# Mutations in a nanobody modelled against a Panagrolaimus tautomerase-like protein

The starting design was a 114-residue nanobody (VHH), modelled with both its CDR loops and its framework against a tautomerase cis-CaaD-like domain-containing protein from Panagrolaimus sp. ES5. All structures and binding outcomes described here came from computation, not measurement.

Target sequence: MPFHRFYHSPGQFSKEDKQKLSEAITQLYIEAANLPAFYVVVQFIPIEENNFMVGSKSTNNFVRISIQHIARGFESYEQSKGFFKKYESILEPFIKDRGLDWEVEIEQIDRNLCHENGLSLPPSGSDAEKEWVRLNKAVPY

Starting nanobody: DVQLQESGGGLVQAGGSLRLSCAASGSVSSFDRMGWWRQAPGKEREFVARIKNSGNTLLADSVKGRFTISIDSAENTLALQMNRLKPEDTAVYYCFAKSLELYWGQGTQVTVSS

Here is the predicted structure of the unmutated complex.
Amino acid sequence: MPFHRFYHSPGQFSKEDKQKLSEAITQLYIEAANLPAFYVVVQFIPIEENNFMVGSKSTNNFVRISIQHIARGFESYEQSKGFFKKYESILEPFIKDRGLDWEVEIEQIDRNLCHENGLSLPPSGSDAEKEWVRLNKAVPY
Amino acid sequence: DVQLQESGGGLVQAGGSLRLSCAASGSVSSFDRMGWWRQAPGKEREFVARIKNSGNTLLADSVKGRFTISIDSAENTLALQMNRLKPEDTAVYYCFAKSLELYWGQGTQVTVSS
Repeated sequence: MPFHRFYHSPGQFSKEDKQKLSEAITQLYIEAANLPAFYVVVQFIPIEENNFMVGSKSTNNFVRISIQHIARGFESYEQSKGFFKKYESILEPFIKDRGLDWEVEIEQIDRNLCHENGLSLPPSGSDAEKEWVRLNKAVPY
Repeated sequence: DVQLQESGGGLVQAGGSLRLSCAASGSVSSFDRMGWWRQAPGKEREFVARIKNSGNTLLADSVKGRFTISIDSAENTLALQMNRLKPEDTAVYYCFAKSLELYWGQGTQVTVSS
């Protein structure tokens, strides 16, 4: 459900980089919302320089990050700033420290329009959600 | 509008030393961080080192203990001191400067012979 797509230049992230980023992002949501770990999906999509334009110019120094959230919207501007601060601090060793530009955007999607293995999402805080956390998988409820 | 120009590349024998410089047309103190990447023929780019305006440094594991990154405010340059060079250090070295804006140099060739 938290779905993070990293559009980047080929070779920008090593296998180890991808693993570390995925772990840090998963932990962010476990700590913030106690979500089942399997809800967090992170993908790395390499884009050749000639297929990646920023301001009409080809680039190999830009990372575009698209995030889809389902469960909770931000209740205030300050809450959204807090998320970006934490998230971009996770990114810093891999992106800013490496002399790259980036853009992060978040899209909110309807909870009722998300299924896991054909199952509707259990309500937040429900016994069913707690069971999905414990098992780290979707089960009938 | 900021231009970066690398210099100091060349041919050196394994075990030798080389010092790269990166001159900026604007003040080096205006950037949050500056650093180096390198690219060997047929290989993907590799991060080498960066220095923050605070003086804090980060080096790639492959060069720790051999390379030192610094800023010379008086000369308005970024420097990379490369010691105990190995043939696998052969690459084009690019400097970068980052704050809100990102600037890159044109690259300087370093060749380490056995």

Residues are numbered sequentially along each chain, not by an antibody numbering scheme. The site centered on a charged target helix (Glu92, Lys96, Asp97, Arg98), the following loop (Gly99, Leu100) and a strand beginning at Asp101. The binder's CDR1 and CDR2 met the helix through Asp32, Arg33, Arg50, Lys52 and Leu58, while CDR3 residues Phe96, Lys98 and Leu102 covered the stretch from target Arg98 to Asp101. In the framework, Trp37 and Phe47 lay against target Arg98, Glu44 against Pro10 and Gly11, and Arg45 and Trp104 against the loop bearing Asn60 and Asn61.

Each candidate was made from, and compared with, the best design available at that point, called the parent.

## Lys98→Trp

The predicted effect of Lys98→Trp, in CDR3, was strongly negative. The binder's lysine had formed a salt bridge with target Asp101, and the tryptophan candidate could not be placed on the target with confidence. In this parent, a bulky neutral ring apparently found nothing to compensate for the lost charge pair.

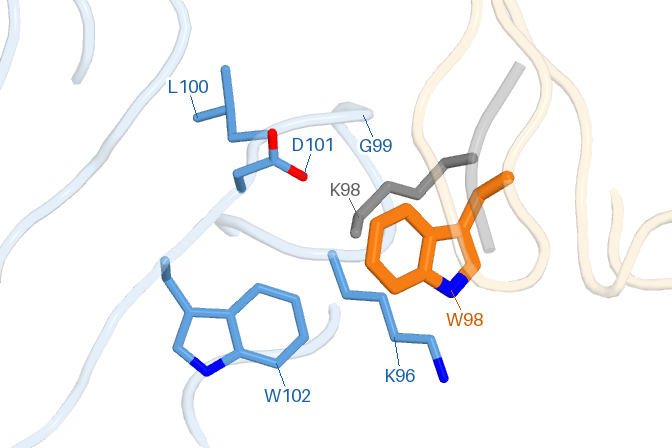
Binder Lys98→Trp, with the old side chain in gray, the new one in orange, and target Lys96, Gly99, Leu100, Asp101 and Trp102 in blue. Here and below, any dashes link polar atoms that lie close in one sampled model; a bond that most other predictions lack is treated as absent in the text.

## Phe96→Tyr

Phe96→Tyr, also in CDR3, was computed to be unfavorable. The phenylalanine had rested against target Arg98 and Gly99, whereas the tyrosine gave no reliable model of the complex. Tyrosine adds only a hydroxyl, which may have lacked either room or a hydrogen-bonding partner where the helix ends.

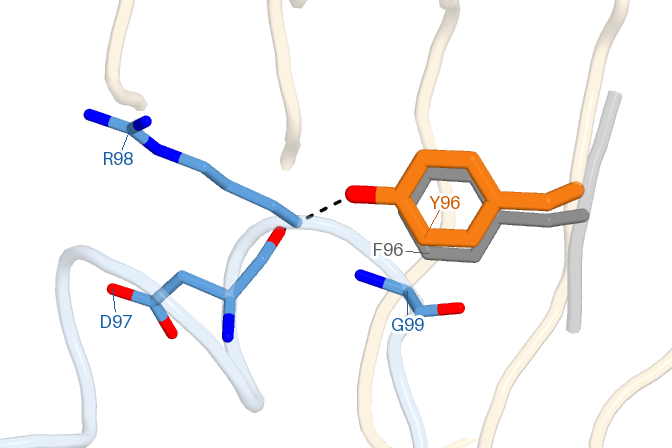
Binder Phe96→Tyr beside target Asp97, Arg98 and Gly99.

## Arg33→Tyr/Leu100→Tyr

The pair Arg33→Tyr/Leu100→Tyr was expected to reduce affinity sharply. In CDR1, Arg33 had made salt bridges with target Glu92 and Asp97 while pressing against the similarly charged Lys96. In CDR3, Leu100 had only grazed target Asp101. The candidate's placement was uncertain, and this comparison alone could not apportion the loss between the tyrosines.

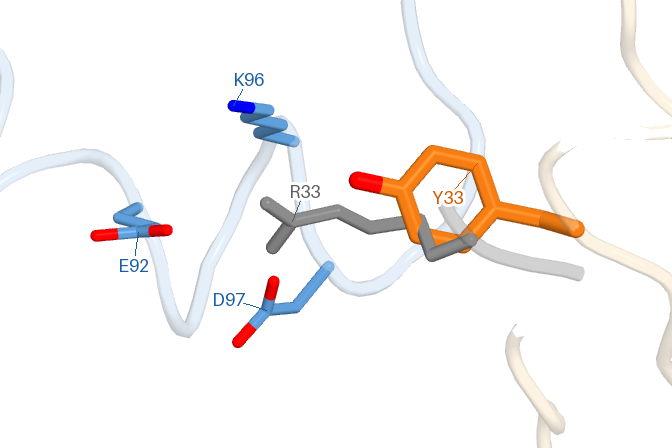
Binder Arg33→Tyr with target Glu92, Lys96 and Asp97.

## Arg33→Glu

Reversing the charge with Arg33→Glu was computed to be highly unfavorable. No dependable binding arrangement remained. Although glutamate could in principle pair with target Lys96, it would also face Glu92 and Asp97, the arginine's former partners, so repulsion was a plausible cause.

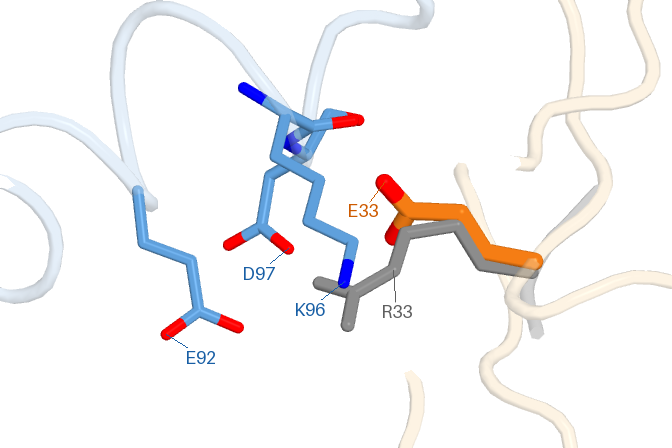
Binder Arg33→Glu, superposed on the parent's pose, with target Glu92, Lys96 and Asp97.

## Arg33→Gln

For Arg33→Gln, the predicted effect was negative. The complex again could not be modelled reliably. Glutamine gave up the arginine's salt bridges to target Glu92 and Asp97 while remaining fairly long and polar. Its neutrality may explain why the penalty was milder than with glutamate.

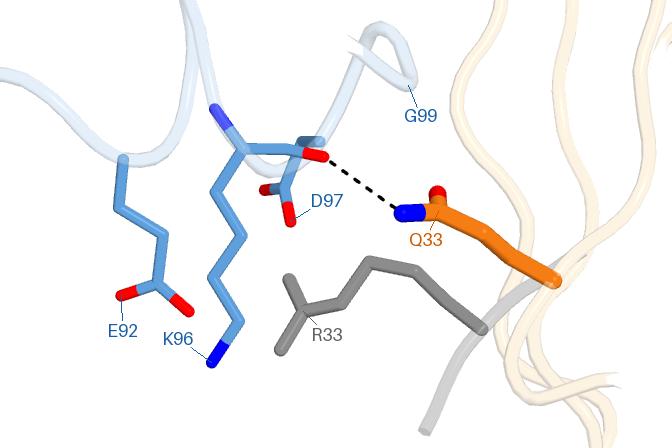
Binder Arg33→Gln near target Glu92, Lys96, Asp97 and Gly99.

## Arg33→Glu/Phe96→Gln

A large drop in affinity was expected from Arg33→Glu/Phe96→Gln. The mutations removed both the arginine facing the target's acidic helix residues and the ring lying on target Arg98 and Gly99, and no trustworthy pose emerged. Because Arg33→Glu had been very damaging alone, little could be concluded about the glutamine.

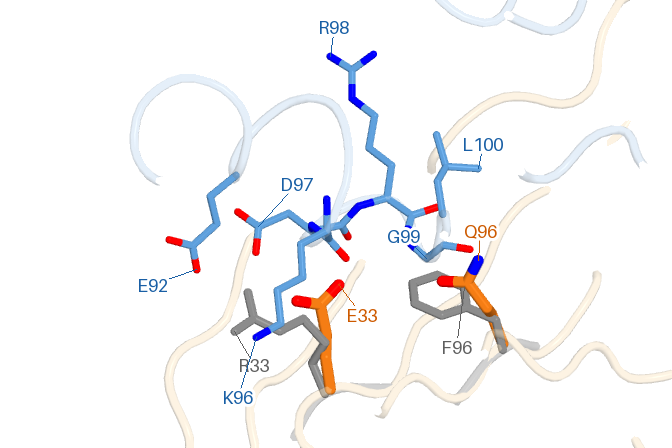
Binder Arg33→Glu/Phe96→Gln, overlaid on the parent's pose, with target Glu92, Lys96, Asp97, Arg98, Gly99 and Leu100.

## Asn53→Ser

The predicted effect of Asn53→Ser, in CDR2, was neutral. Neither side chain made lasting contact with the target, consistent with a position that tolerated an exchange of small polar residues. The mutation was not carried forward.

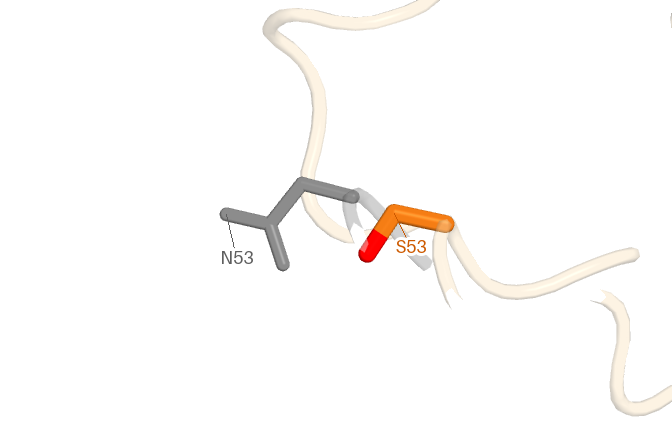
Binder Asn53→Ser, with no target residue near enough to be drawn.

## Arg33→Tyr

On its own, Arg33→Tyr was computed to be strongly unfavorable. The arginine's pairing with target Glu92 and Asp97 gave way to an uncertain pose, perhaps because a large, rigid ring fitted poorly against the helix. This mutation was therefore sufficient for a loss like that seen when it accompanied Leu100→Tyr.

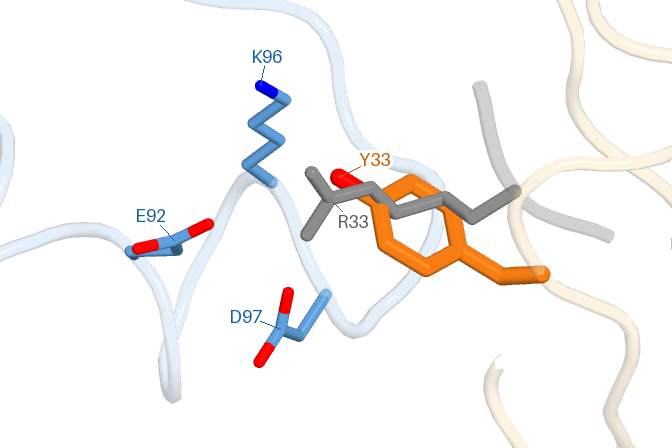
Binder Arg33→Tyr facing target Glu92, Lys96 and Asp97.

## Arg50→Phe

Arg50→Phe, in CDR2, was expected to reduce affinity greatly. Arg50 had lain against target Asp97 and formed a salt bridge with it, whereas the phenylalanine candidate had no well-defined position on the target. A nonpolar ring offers a carboxylate neither charge complementarity nor a hydrogen-bond donor, which probably contributed.

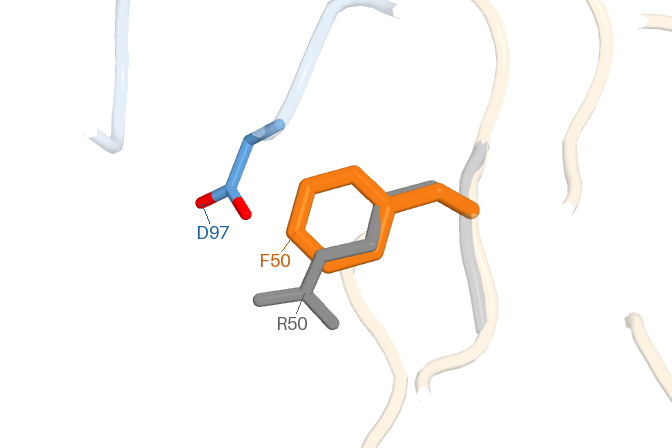
Binder Arg50→Phe, placed on the parent's pose, next to target Asp97.

## Asp32→Asn/Leu102→Tyr

Together, Asp32→Asn/Leu102→Tyr had a strongly negative predicted effect. Asp32 in CDR1 had been paired with target Lys96, and Leu102 in CDR3 had covered target Gly99, Leu100 and Asp101. The candidate could not be positioned reliably. Loss of the negative charge, crowding by the larger tyrosine, or both may have been responsible.

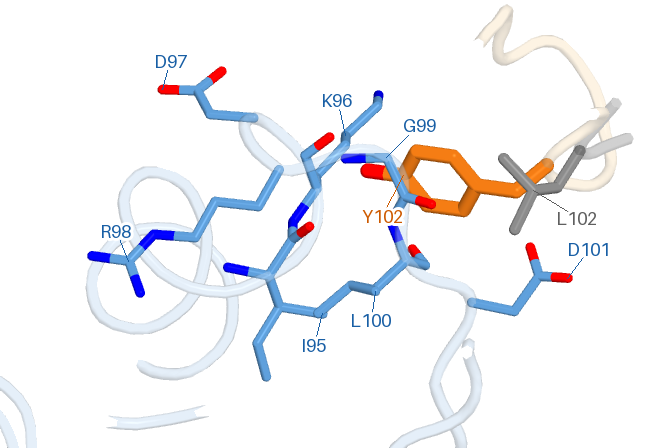
Binder Leu102→Tyr, superposed on the parent's pose, with target residues Ile95 through Asp101.

## Arg33→Val

Arg33→Val was expected to enhance affinity greatly, and this candidate became the parent. The arginine's salt bridges to target Glu92 and Asp97 disappeared, as did its close approach to the positive Lys96, and the valine simply packed against Asp97. Elsewhere, binder Asp32 gained packing with target Lys96, binder Lys52 with Asp97, and binder Trp37 with Leu100. Binder Arg45 lost its hydrogen bond to target Asn61.

The salt bridges at position 33 were thus dispensable. Relief of repulsion from Lys96 could not be the whole explanation, since glutamine, glutamate and tyrosine had also removed the positive charge. More likely, a compact nonpolar side chain let its neighbors settle closer to the helix.

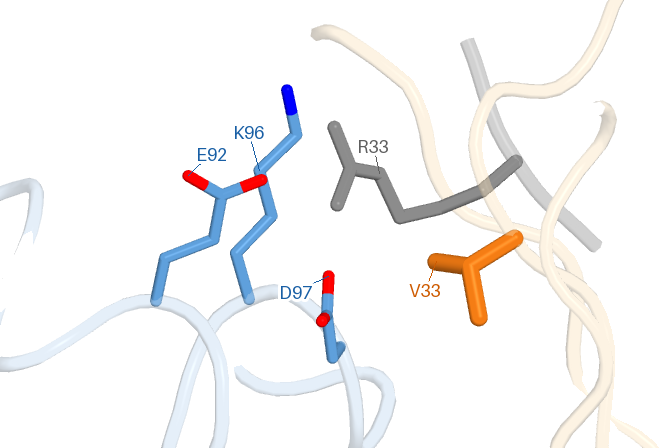
Binder Arg33→Val with target Glu92, Lys96 and Asp97.

## Lys98→Trp with Val33

In the Val33 parent, Lys98→Trp was computed to be highly unfavorable. The lysine had packed against target Lys96 as well as pairing with Asp101, and its replacement left the pose unresolved. The change in CDR1 was evidently not enough to accommodate tryptophan here.

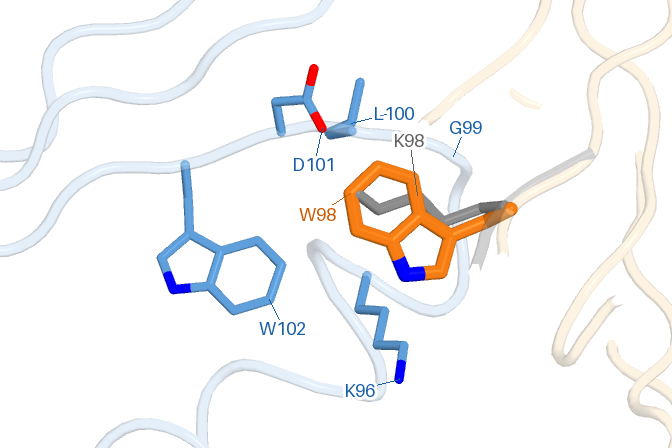
Binder Lys98→Trp, overlaid on the parent's pose, with target Lys96, Gly99, Leu100, Asp101 and Trp102.

## Ser54→Asp/Leu102→Gly

The predicted effect of Ser54→Asp/Leu102→Gly was positive, and both mutations were carried into the next parent. Position 54, in CDR2, had no stable target contact before or after. Binder Leu102 had packed against target Asn61, Gly99, Leu100 and Asp101, whereas the glycine made a backbone hydrogen bond to Asp101. Binder Arg45 regained its hydrogen bond to target Asn61, binder Phe96 reached Asp97, and binder Lys98 reached Leu100.

Removing the leucine may have let the CDR3 main chain approach the target strand. The contacts pointed to the glycine, but the mutations were not separated, so a contribution from Asp54 remained possible.

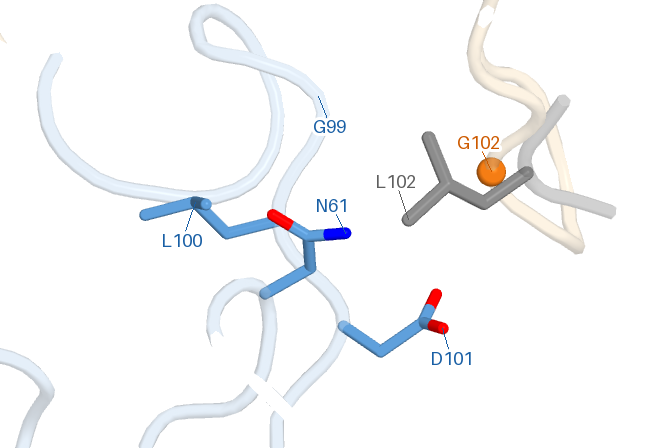
Binder Leu102→Gly beside target Asn61, Gly99, Leu100 and Asp101.

## Ser29→Asp/Val33→Leu

The CDR1 combination Ser29→Asp/Val33→Leu was expected to reduce affinity severely. Ser29 had made no persistent target contact, while Val33 had sat against target Asp97. No convincing complex was obtained. Leucine's extra length may have been too much for a position that had fared poorly with other large residues, although the added charge at position 29 could not be excluded.

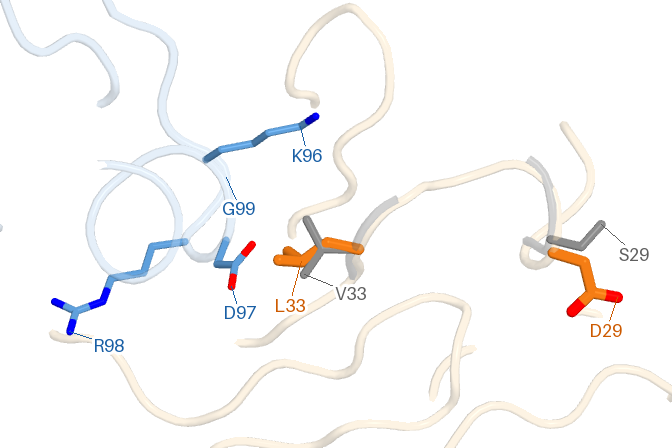
Binder Ser29→Asp/Val33→Leu, placed on the parent's pose, with target Lys96, Asp97, Arg98 and Gly99.

## Gly102→Glu

Gly102→Glu had a large negative predicted effect. The glycine had hydrogen-bonded through its backbone to target Asp101, and the glutamate candidate could not be placed with any assurance. It probably suffered both from restoring bulk at a close approach and from bringing a carboxylate toward that aspartate.

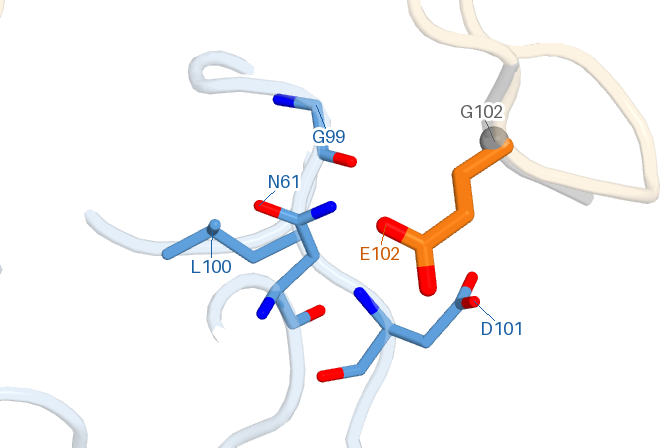
Binder Gly102→Glu, superposed on the parent's pose, with target Asn61, Gly99, Leu100 and Asp101.

## Lys98→Trp with Val33, Asp54 and Gly102

In this background, Lys98→Trp was computed to be favorable, and the candidate became the parent. The lysine had packed against target Lys96, Gly99 and Leu100 and formed a salt bridge with Asp101. Tryptophan kept the packing with Lys96 and Gly99, extended it to target Trp102, and hydrogen-bonded to Asp101 and the backbone of Leu100. Binder Trp104 gained packing with target Leu100 and a hydrogen bond to the Gly99 backbone. These gains apparently outweighed the lost salt bridge and a new like-charge approach between binder Glu101 and target Asp101.

The same mutation had been strongly unfavorable before Ser54→Asp/Leu102→Gly was introduced. A reasonable inference was that removing the binder's Leu102 side chain gave the indole room, or let CDR3 shift to seat it.

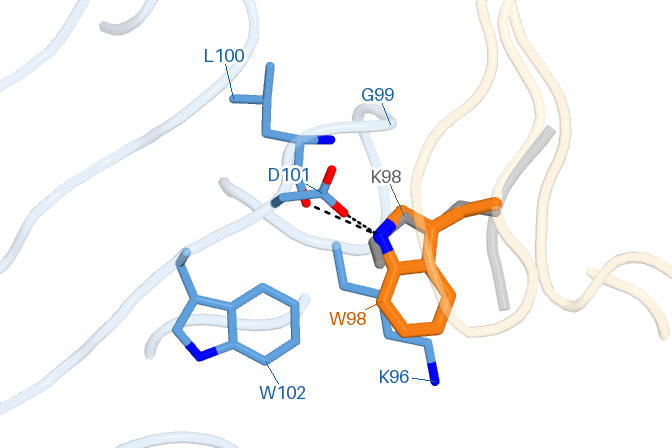
Binder Lys98→Trp among target Lys96, Gly99, Leu100, Asp101 and Trp102.

## Arg50→Lys

Affinity was expected to fall steeply with Arg50→Lys. In this parent the arginine only brushed target Asp97, yet the lysine candidate had no reliable pose despite keeping the positive charge. So slight a contact did not explain the result, and the arginine may instead have supported neighboring binder residues.

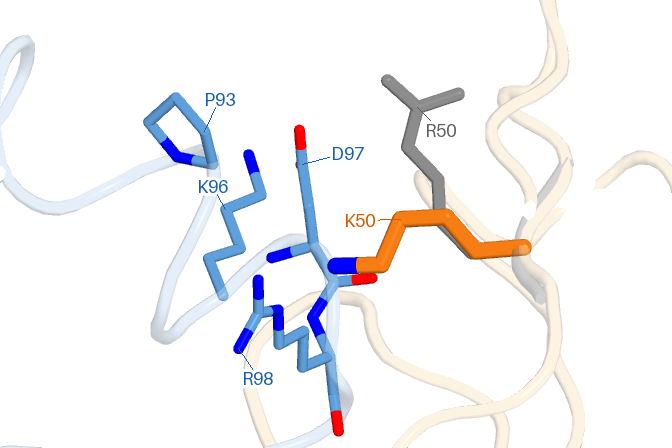
Binder Arg50→Lys, overlaid on the parent's pose, with target Pro93, Lys96, Asp97 and Arg98.

## Asp32→Gln/Arg50→Gly

Asp32→Gln/Arg50→Gly was computed to be strongly unfavorable. Binder Asp32 had packed against target Lys96 and formed a salt bridge with it, whereas glutamine offered only a hydrogen bond. Gly50 lacked even the arginine's light contact with target Asp97. Binder Trp37 gained packing with target Leu100, but binder Phe96 lost contact with Asp97 and binder Trp104 lost its hydrogen bond to the Gly99 backbone. Either mutation could have loosened the interface, and their effects were not separated.

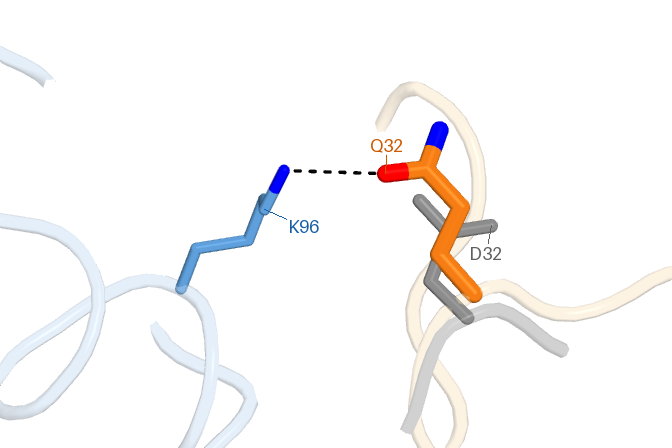
Binder Asp32→Gln next to target Lys96.

## Final design

The best design overall carried Arg33→Val/Ser54→Asp/Lys98→Trp/Leu102→Gly. It was expected to have much higher affinity than the starting design, and its interface was modelled with confidence.

Final nanobody: DVQLQESGGGLVQAGGSLRLSCAASGSVSSFDVMGWWRQAPGKEREFVARIKNDGNTLLADSVKGRFTISIDSAENTLALQMNRLKPEDTAVYYCFAWSLEGYWGQGTQVTVSS

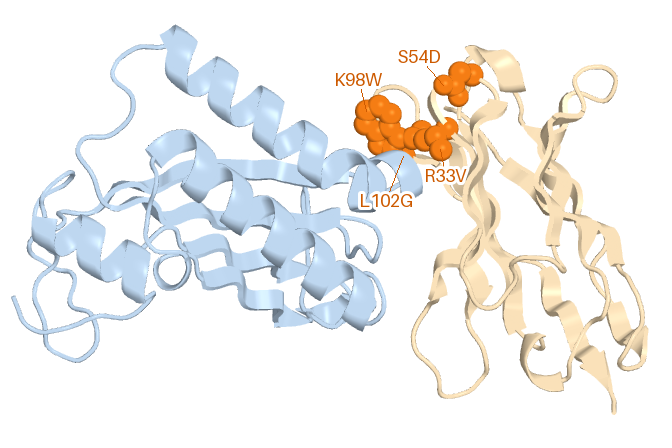
The whole final complex, with the target in pale blue, the binder in pale orange, and side chains that differ from the start as orange spheres.

## What the predictions favored at this site

Against the target helix, the predictions favored a small nonpolar residue flanked by complementary charges. Binder Val33 packed on target Asp97, binder Asp32 paired with Lys96, and binder Lys52 paired with Glu92 and Asp97. Large, polar or acidic replacements at position 33 were disfavored. Candidates that neutralized Asp32 also fared poorly, although each carried another mutation. Arg50 was best retained even when its direct contact was slight.

Along the target's loop and strand, the predictions favored aromatic packing and hydrogen bonds involving the backbone. Binder Phe96 covered target Asp97 to Gly99 and was preferred to tyrosine. Glycine at binder position 102 lay close to target Asp101, where glutamate was strongly disfavored. Tryptophan at binder position 98 reached from target Lys96 to Trp102, but it was favored only with Asp54 and Gly102 present, and otherwise lysine was much preferred.

The framework completed the modelled interface, with Trp37 and Phe47 on target Arg98, Glu44 on Pro10 and Gly11, Arg45 hydrogen-bonded to Asn60 and Asn61, and Trp104 on Asn61, Gly99 and Leu100. These positions were not varied. Overall, the predictions favored a close fit over additional salt bridges, with small residues at binder positions 33 and 102 and a large ring at position 98 only once its surroundings suited it.